Mutations in a nanobody designed against Beta-Ig-H3/fasciclin

The target was Beta-Ig-H3/fasciclin from Euryarchaeota, with the sequence: MKSILATLRESGSFDVFLDLVRTAGMEERLSTEGPYTLFVPDDDAFHEISRPELEAIRRNADRLGDTLNYHIVPGVHSMIDLLGIRTLRSLQGGDLAVEVAPEGVLVNDVAVVEADAWCTNGICHAVSALLLPPVARAVAVHG

The starting nanobody, numbered sequentially rather than by an antibody scheme, was: QVQLQESGGGLVQPGGSLRLSCAASGTIVRLGRLGWYRQAPGKERELVASIIRSGSAYYAESVEGRFTISRDNVKNTLYLQMNSLKPEDTAMYYCRDSLSGSWGQGTQVTVSS

Folding the sequences together gives this model.
């Protein structure tokens, strides 16, 4: 069993997401911190966002960090756990809406396409699109 | 099978407003995350805004504060209110449903004096 970061690297299906993680300087988070549940877009999932918009996110360090942290939830939530959950709070601070539908489990209306990849520091679920945090509000607290 | 049809495009002067609509029809179990995209001549298609069923919305940086996306889950209709329009907003605008993968045919928005 390997860390989240090592598991994603070994898969070979998450190259775009891993590039964003490296650009954001967040590799340590995914290798040593946790336990986390990661909702991770595979490379096919990035067809849902245009190249110009992805680059706009990538160029803005705050936006990139918020976007990546929006995919991370504290704690371990397996697919079975998700069947009983309606809302998860991301590390970004925004909520993820979880719903069970005839099509499968949806997170913010995005499908979970491969579930329950167990890692030393958490669990990964592949999703069919990049999760986009809602419009950022003014920062109320600086920690 | 979901069919999407956009409407509400047209010619408008800089600073003007338009409201786009996208109506879904056909055999609809549910619609997923809905988005507006645009493509100007010679450019790649870009995501403008998207919205989930609960109403949480994402906006591209270029339109934030000027455009408002909304949806009616009873009518299965998606909207884009576009204010303070600029010549740079000139494009064909498309709606998309992420669950079905369906695209509309598009509606032209032209901002020129």
């Amino acid at each position: 069993m390997k860390s989240i970061l090592a598991t994603l690297r070994e898969s070979g299906s998450f190259d775009v997401f891993l590039d964003l993680v490296r650009t954001a300087g967040m590799e340590e988070r995914l290798s040593t911190e946790g336990p986390y549940t990661l909702f991770v877009p595979d490379d096919d999932a990035f067809h849902e966002i245009s190249r110009p918009e992805l680059e706009a996110i990538r160029r803005n360090a705050d936006r990139l960090g918020d976007t990546l942290n929006y995919h991370i939830v504290p704690g371990v939530h397996s697919m079975i756990d998700l069947l009983g959950i309606r809302t998860l709070r991301s590390l970004q601070g925004g909520d993820l809406a979880v719903e069970v539908a005839p099509e499968g489990v949806l997170v913010n209306d995005v499908a979970v396409v491969e579930a329950d990849a167990w890692c030393t520091n958490g669990i990964c679920h592949a999703v069919s699109a990049l999760l986009l945090p809602p419009v950022a509000r003014a920062v109320a607290v600086h920690g | 099978q979901v069919q999407l049809q956009e409407s509400g495009g047209g010619l408008v002067q800089p600073g003007g407003s338009l409201r786009l609509s996208c109506a879904a029809s056909g055999t609809i179990v549910r619609l997923g995350r809905l988005g507006w995209y645009r493509q100007a001549p010679g450019k790649e298609r870009e995501l403008v805004a998207s919205i989930i069923r609960s109403g949480s919305a994402y906006y591209a940086e270029s339109v934030e504060g000027r455009f408002t996306i909304s949806r009616d889950n009873v009518k299965n209709t998606l909207y884009l209110q576009m204010n303070s329009l600029k010549p740079e907003d000139t494009a064909m605008y498309y709606c998309r449903d992420s669950l079905s993968g369906s695209w509309g045919q598009g509606t032209q928005v032209t901002v020129s004096s």

All structures were computed rather than measured, so every effect on binding should be read as a prediction drawn from those models.

The first mutant combined Val29→Gln and Arg33→Lys in CDR1 with Ala57→Lys in CDR2, and its predicted binding was much weaker than that of the starting design, which remained the baseline. Binder Arg33 had formed a salt bridge with target Glu48 and a hydrogen bond to the backbone of target Leu130. Ala57 had paired backbone to backbone with target Val135, while Val29 had no stable contact. Lysine is shorter than arginine and may not have reached both partners, but the mutant could not be placed reliably on the target, leaving its contacts unknown.

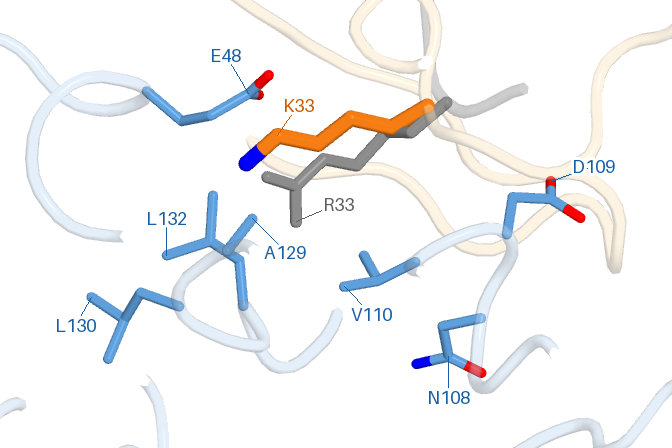
Arg33→Lys overlaid on the baseline pose near target Glu48 and Leu130, with the old side chain gray, the new one orange and target residues blue. Each close-up shows one of several predicted models, with close polar atoms joined by dashes; the text counts only contacts that most of the models share.

With Val29→Arg, Arg33→Lys and Ala57→Gly, predicted affinity fell far below the baseline. No dependable binding arrangement emerged. The lysine shared with the previous mutant cast suspicion on the loss of binder Arg33, although glycine could also have loosened the backbone that paired with target Val135.

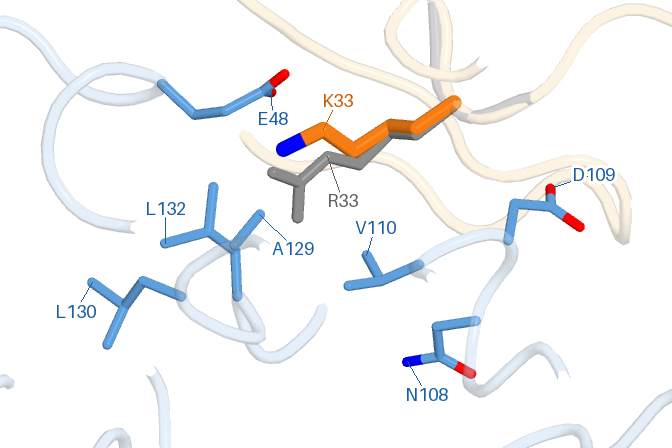
Arg33→Lys superimposed on the baseline pose, with target Glu48, Leu130 and Leu132.

A mutant carrying Arg30→Tyr and Gly32→Glu in CDR1, together with Ala57→Gln, was predicted to bind much worse. Binder Arg30 had formed salt bridges with target Glu99 and Asp109 and rested against Glu103 and Leu106, while binder Gly32 had grazed Asp109. Removing a positive charge and adding a negative one beside this acidic patch plausibly caused repulsion, though the model was too uncertain to show it.

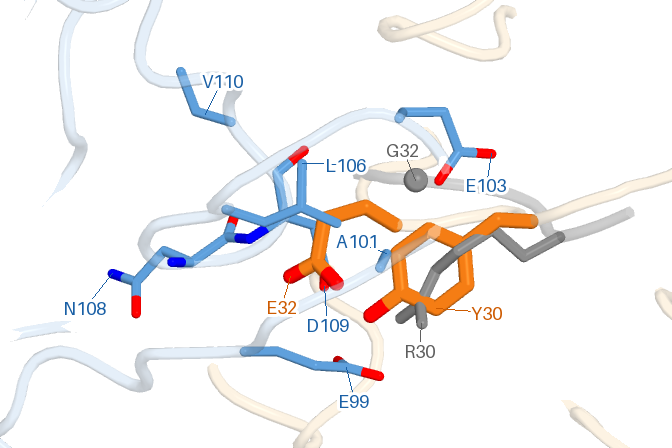
Arg30→Tyr and Gly32→Glu overlaid on the baseline pose near target Glu99, Glu103, Leu106 and Asp109.

Pairing Arg33→Gly with Tyr58→Phe in CDR2 lowered predicted affinity sharply. Glycine removed the side chain that had reached target Glu48 and Leu130. Binder Tyr58 had hydrogen-bonded to target Glu53 and Arg63 and lain against Leu132, and phenylalanine keeps the ring but lacks the hydroxyl for such bonds. Either loss might explain why no well-defined complex was found.

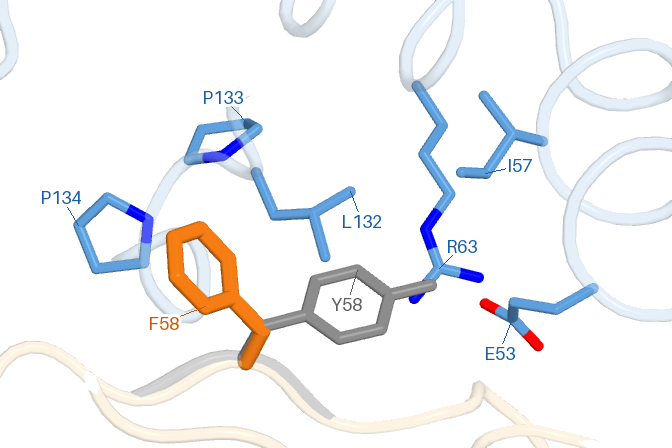
Tyr58→Phe laid over the baseline pose among target Glu53, Arg63 and Leu132.

For the CDR2 mutations Ser50→Arg and Tyr59→Ser, predicted binding was far weaker. Binder Ser50 had only brushed target Leu132, a hydrophobic neighbor that may not accommodate a long, charged side chain. Tyr59 had hydrogen-bonded through its backbone to target Arg63 and leaned on target Val135. Serine could in principle keep that bond but would offer little packing surface. The new contacts could not be established.

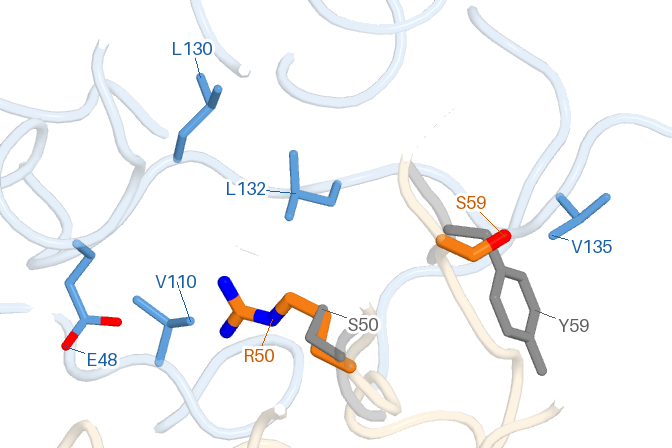
Ser50→Arg and Tyr59→Ser overlaid on the baseline pose, with target Glu48, Leu132 and Val135.

The combination of Gly32→Ala, Arg33→Gly and Ala57→Gly was predicted to bind much more weakly. Its position on the target was unresolved. Without the arginine side chain, the links from position 33 to target Glu48 and Leu130 could not survive, and two new glycines may have made the binder more flexible. The effect of the extra methyl group near target Asp109 could not be separated from these.

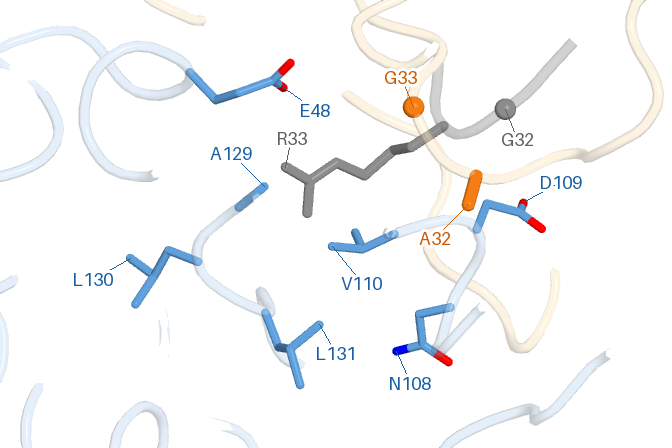
Arg33→Gly and Gly32→Ala on the baseline pose, beside target Glu48, Asp109 and Leu130.

When Val29→Thr and Gly32→Ala accompanied Ile52→Phe in CDR2, predicted affinity was much lower. Binder Ile52 had sat against target Asn108, and Gly32 had lain just beside target Asp109. Enlarging both residues may have crowded this target loop, but there was no trustworthy model of the complex to confirm a clash.

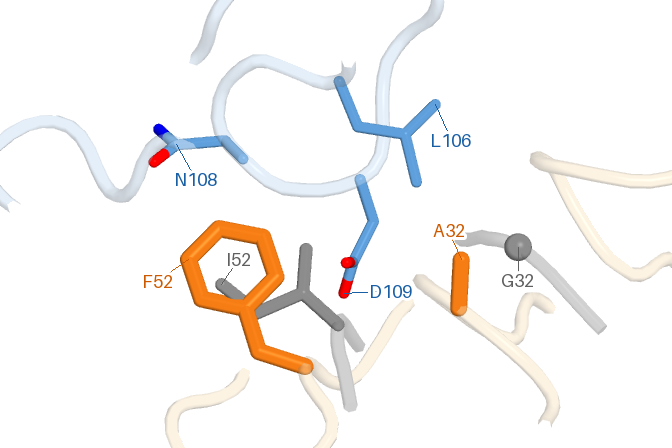
Ile52→Phe and Gly32→Ala near target Leu106, Asn108 and Asp109.

Val29→Tyr with Ile52→Lys weakened predicted binding greatly, so the starting design was still the baseline. The mutant had no clear bound orientation. Of the two original residues, only Ile52 had made steady contact, which suggested that a flexible, charged lysine was a poor substitute against target Asn108. An effect of the bulky tyrosine on CDR1 remained possible.

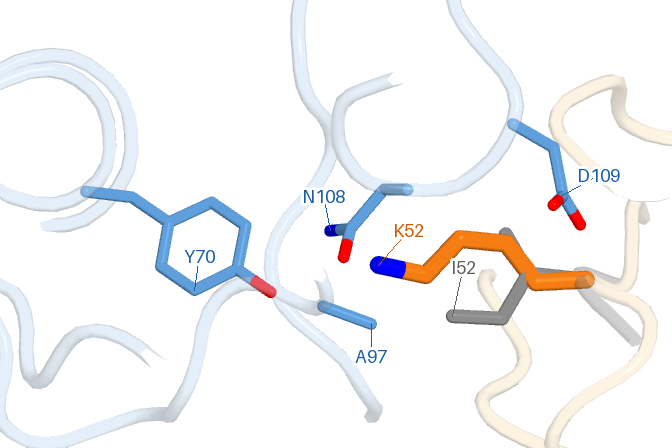
Ile52→Lys superimposed on the baseline pose, with target Tyr70, Asn108 and Asp109.

A mutant carrying Ile28→Asn and Val29→Ser in CDR1, together with Leu99→Ser in CDR3, was predicted to bind much more tightly and became the baseline. Binder Leu99 had made only glancing contact with target Leu106 and Asp109, and neither the old CDR1 pair nor any of the new residues engaged the target steadily. Elsewhere, binder Glu64 gained a salt bridge with target Arg63. Binder Arg30 lost its contacts with target Leu106 and Asp109, and binder Arg45 lost its backbone hydrogen bond to target Ser50. These shifts did not readily explain so large a gain. Replacing little-used hydrophobic side chains with polar ones may have favored a suitable loop shape, but no single mutation could be credited.

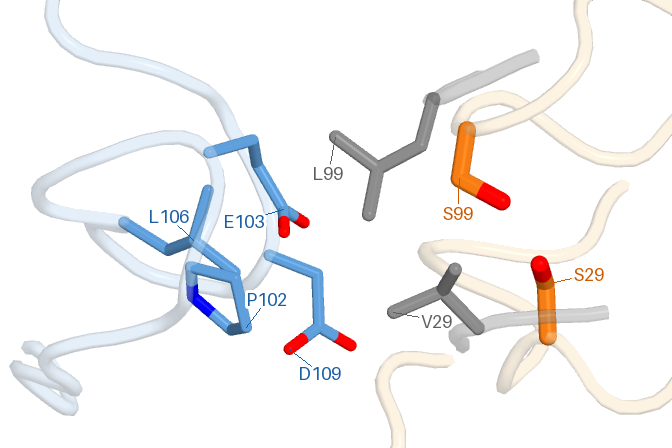
Leu99→Ser and Val29→Ser, with target Pro102, Glu103, Leu106 and Asp109.

The single CDR2 mutation Arg53→Ala left predicted affinity far below the new baseline. Binder Arg53 had formed salt bridges with target Glu99 and Asp109, also lying against Asp109 and hydrogen-bonding to it through its backbone. The alanine mutant could not be positioned with confidence. Because nothing else changed, the result pointed to a need for the long, positive side chain at this acidic patch.

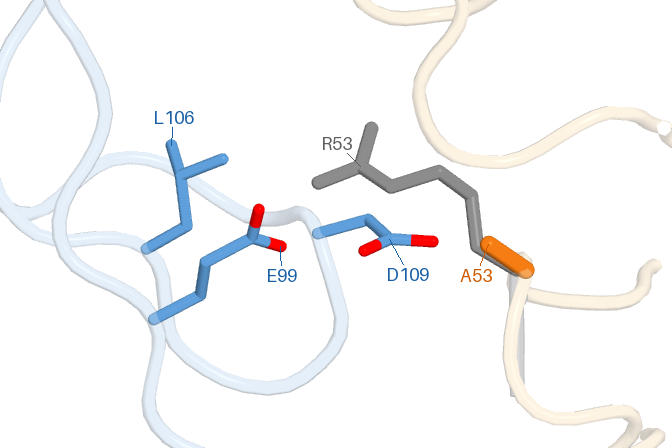
Arg53→Ala overlaid on the baseline pose near target Glu99, Leu106 and Asp109.

Predicted binding was much weaker with Arg96→Trp alone in CDR3. Binder Arg96 had joined Arg33 in forming salt bridges with target Glu48. Tryptophan cannot supply that charge, and its rigid ring may also have been hard to fit. Without a reliable complex, the two explanations could not be distinguished.

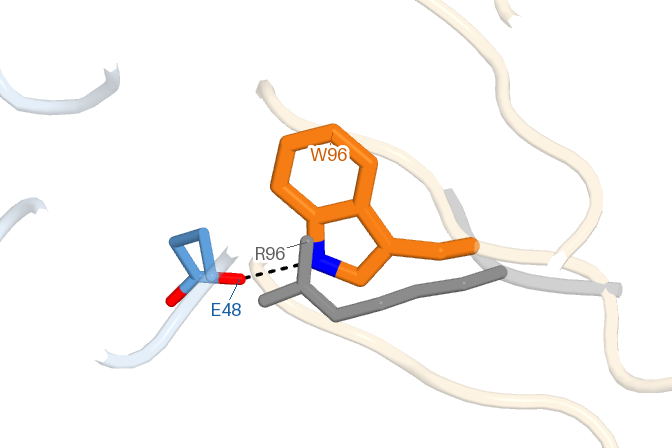
Arg96→Trp beside target Glu48.

Together, Ser50→Tyr, Ile52→Arg and Arg96→Lys caused a large fall in predicted affinity. The first two put bigger side chains where the binder had met target Leu132 and Asn108, possibly crowding the interface. Lysine preserved the charge that had paired with target Glu48, but with less reach. The binding mode was uncertain, and the mutant did not reveal whether lysine alone would be tolerated.

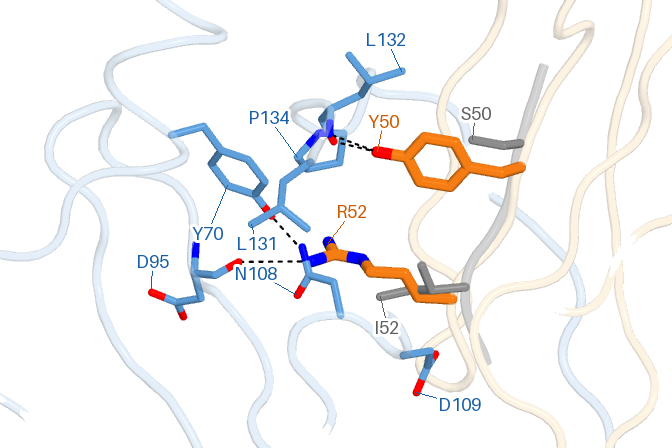
Ile52→Arg and Ser50→Tyr near target Asn108, Asp109 and Leu132.

The CDR2 mutant with Gly55→Pro, Ser56→Pro and Ala57→Lys was predicted to bind far worse. Binder Gly55 had made no lasting contact, but Ser56 had rested on target Pro134, next to the backbone hydrogen bond between binder Ala57 and target Val135. Consecutive prolines restrict a loop severely and may have pulled this pairing out of line, although the lysine could also have contributed. No convincing complex was obtained.

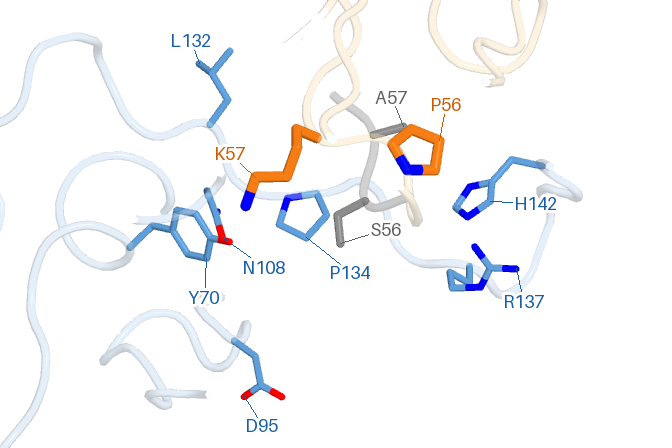
Ala57→Lys and Ser56→Pro laid over the baseline pose, with target Leu132, Pro134 and Arg137.

With Arg33→Lys and Tyr58→Phe, predicted affinity was much lower. In the baseline, binder Arg33 had paired with target Glu48, and Tyr58 had hydrogen-bonded to target Glu53 and Arg63. Both mutations were conservative, yet the mutant found no definite placement. This suggested that a charge and a ring were not enough, and that the arginine's geometry, the tyrosine's hydroxyl or both mattered.

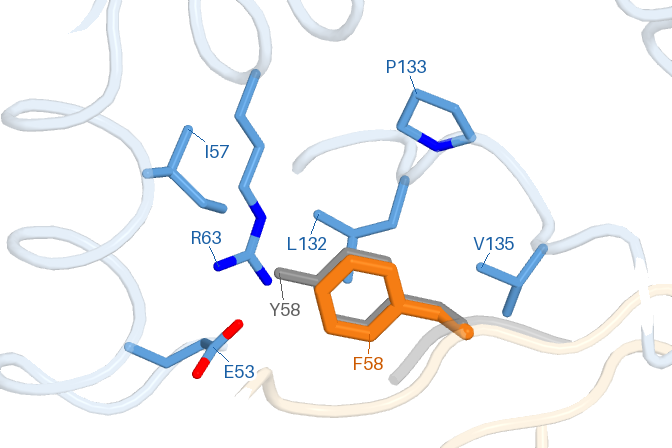
Tyr58→Phe among target Glu53, Arg63, Leu132 and Pro133.

Ser100→Thr in CDR3 raised predicted affinity and was carried into the baseline. Neither serine nor threonine touched the target consistently, so the contacts did not account for the change. The branched threonine side chain may have steadied the loop.

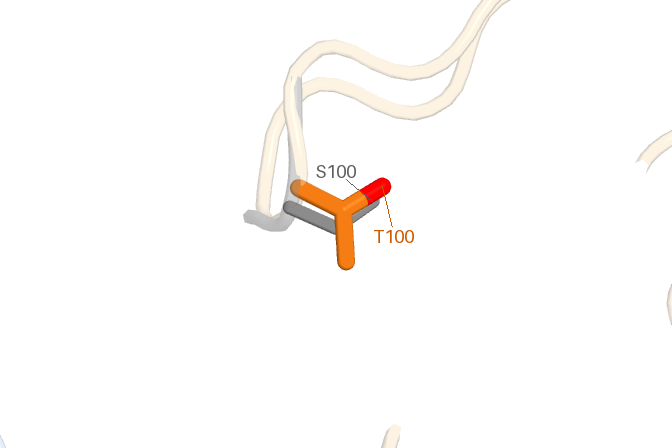
Ser100→Thr, with no target residue near enough to be drawn.

The CDR1 pair Arg30→Thr and Leu34→Met made predicted binding stronger, and both mutations were kept. Binder Arg30 gave up its salt bridge with target Glu99, and the threonine made no regular contact in its place. Position 34 had no steady target partner before or after. Meanwhile, binder Ser98 in CDR3 gained a hydrogen bond to target Glu48. An indirect adjustment of the loops may have outweighed the lost salt bridge, though the roles of the two mutations were not separated.

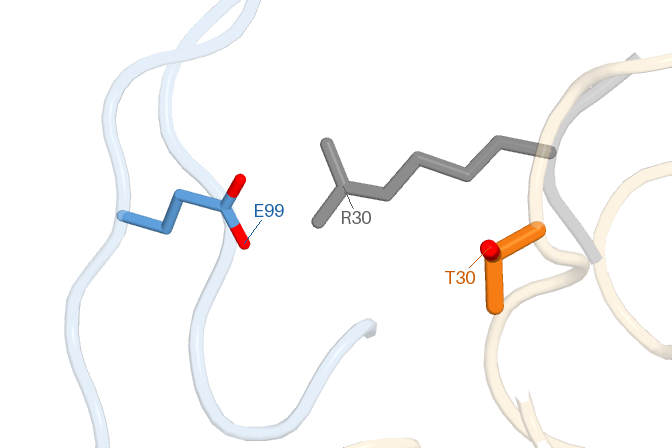
Arg30→Thr near target Glu99.

The best design overall carried Ile28→Asn, Val29→Ser, Arg30→Thr, Leu34→Met, Leu99→Ser and Ser100→Thr. It was predicted to bind far better than the starting nanobody, and its interface was modeled with confidence. Its sequence was: QVQLQESGGGLVQPGGSLRLSCAASGTNSTLGRMGWYRQAPGKERELVASIIRSGSAYYAESVEGRFTISRDNVKNTLYLQMNSLKPEDTAMYYCRDSSTGSWGQGTQVTVSS

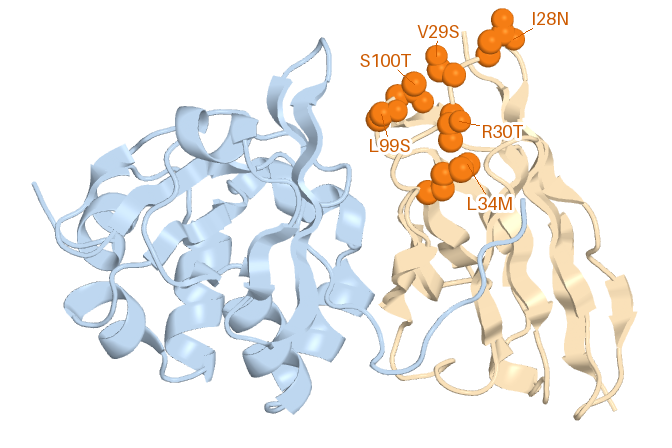
The whole final complex, with the target pale blue, the binder pale orange and side chains that differ from the start as orange spheres.

The predictions favored a binder that met the target's acidic residues with arginine: Arg53 at target Glu99 and Asp109, and Arg96 and Arg33 at target Glu48, supported by the hydroxyl of binder Ser98. The evidence was clearest for Arg53 and Arg96, which were each mutated alone. In CDR2, they favored a small residue at position 50, isoleucine at 52 against target Asn108, and Ala57 with its backbone paired to target Val135. They also favored tyrosines at 58, bonding to target Glu53 and Arg63, and at 59, covering target Val135. The framework added contacts that no mutation tested, including binder Tyr37 with the target Glu48 backbone, Leu47 with target Ile49 and Glu53, and salt bridges from binder Glu44 and Glu64 to target Arg51 and Arg63, respectively.

Predicted affinity fell with combinations that put bulk or charge at binder positions 50 and 52, an acid at 32, prolines at 55 and 56, or replacements at 33, 57, 58 or 59, so these appeared best avoided, though none was isolated. Every predicted gain came from the margins of the interface, in mutants that left the central contact residues intact and placed small polar side chains at positions 28 to 30, 99 and 100, along with methionine at 34.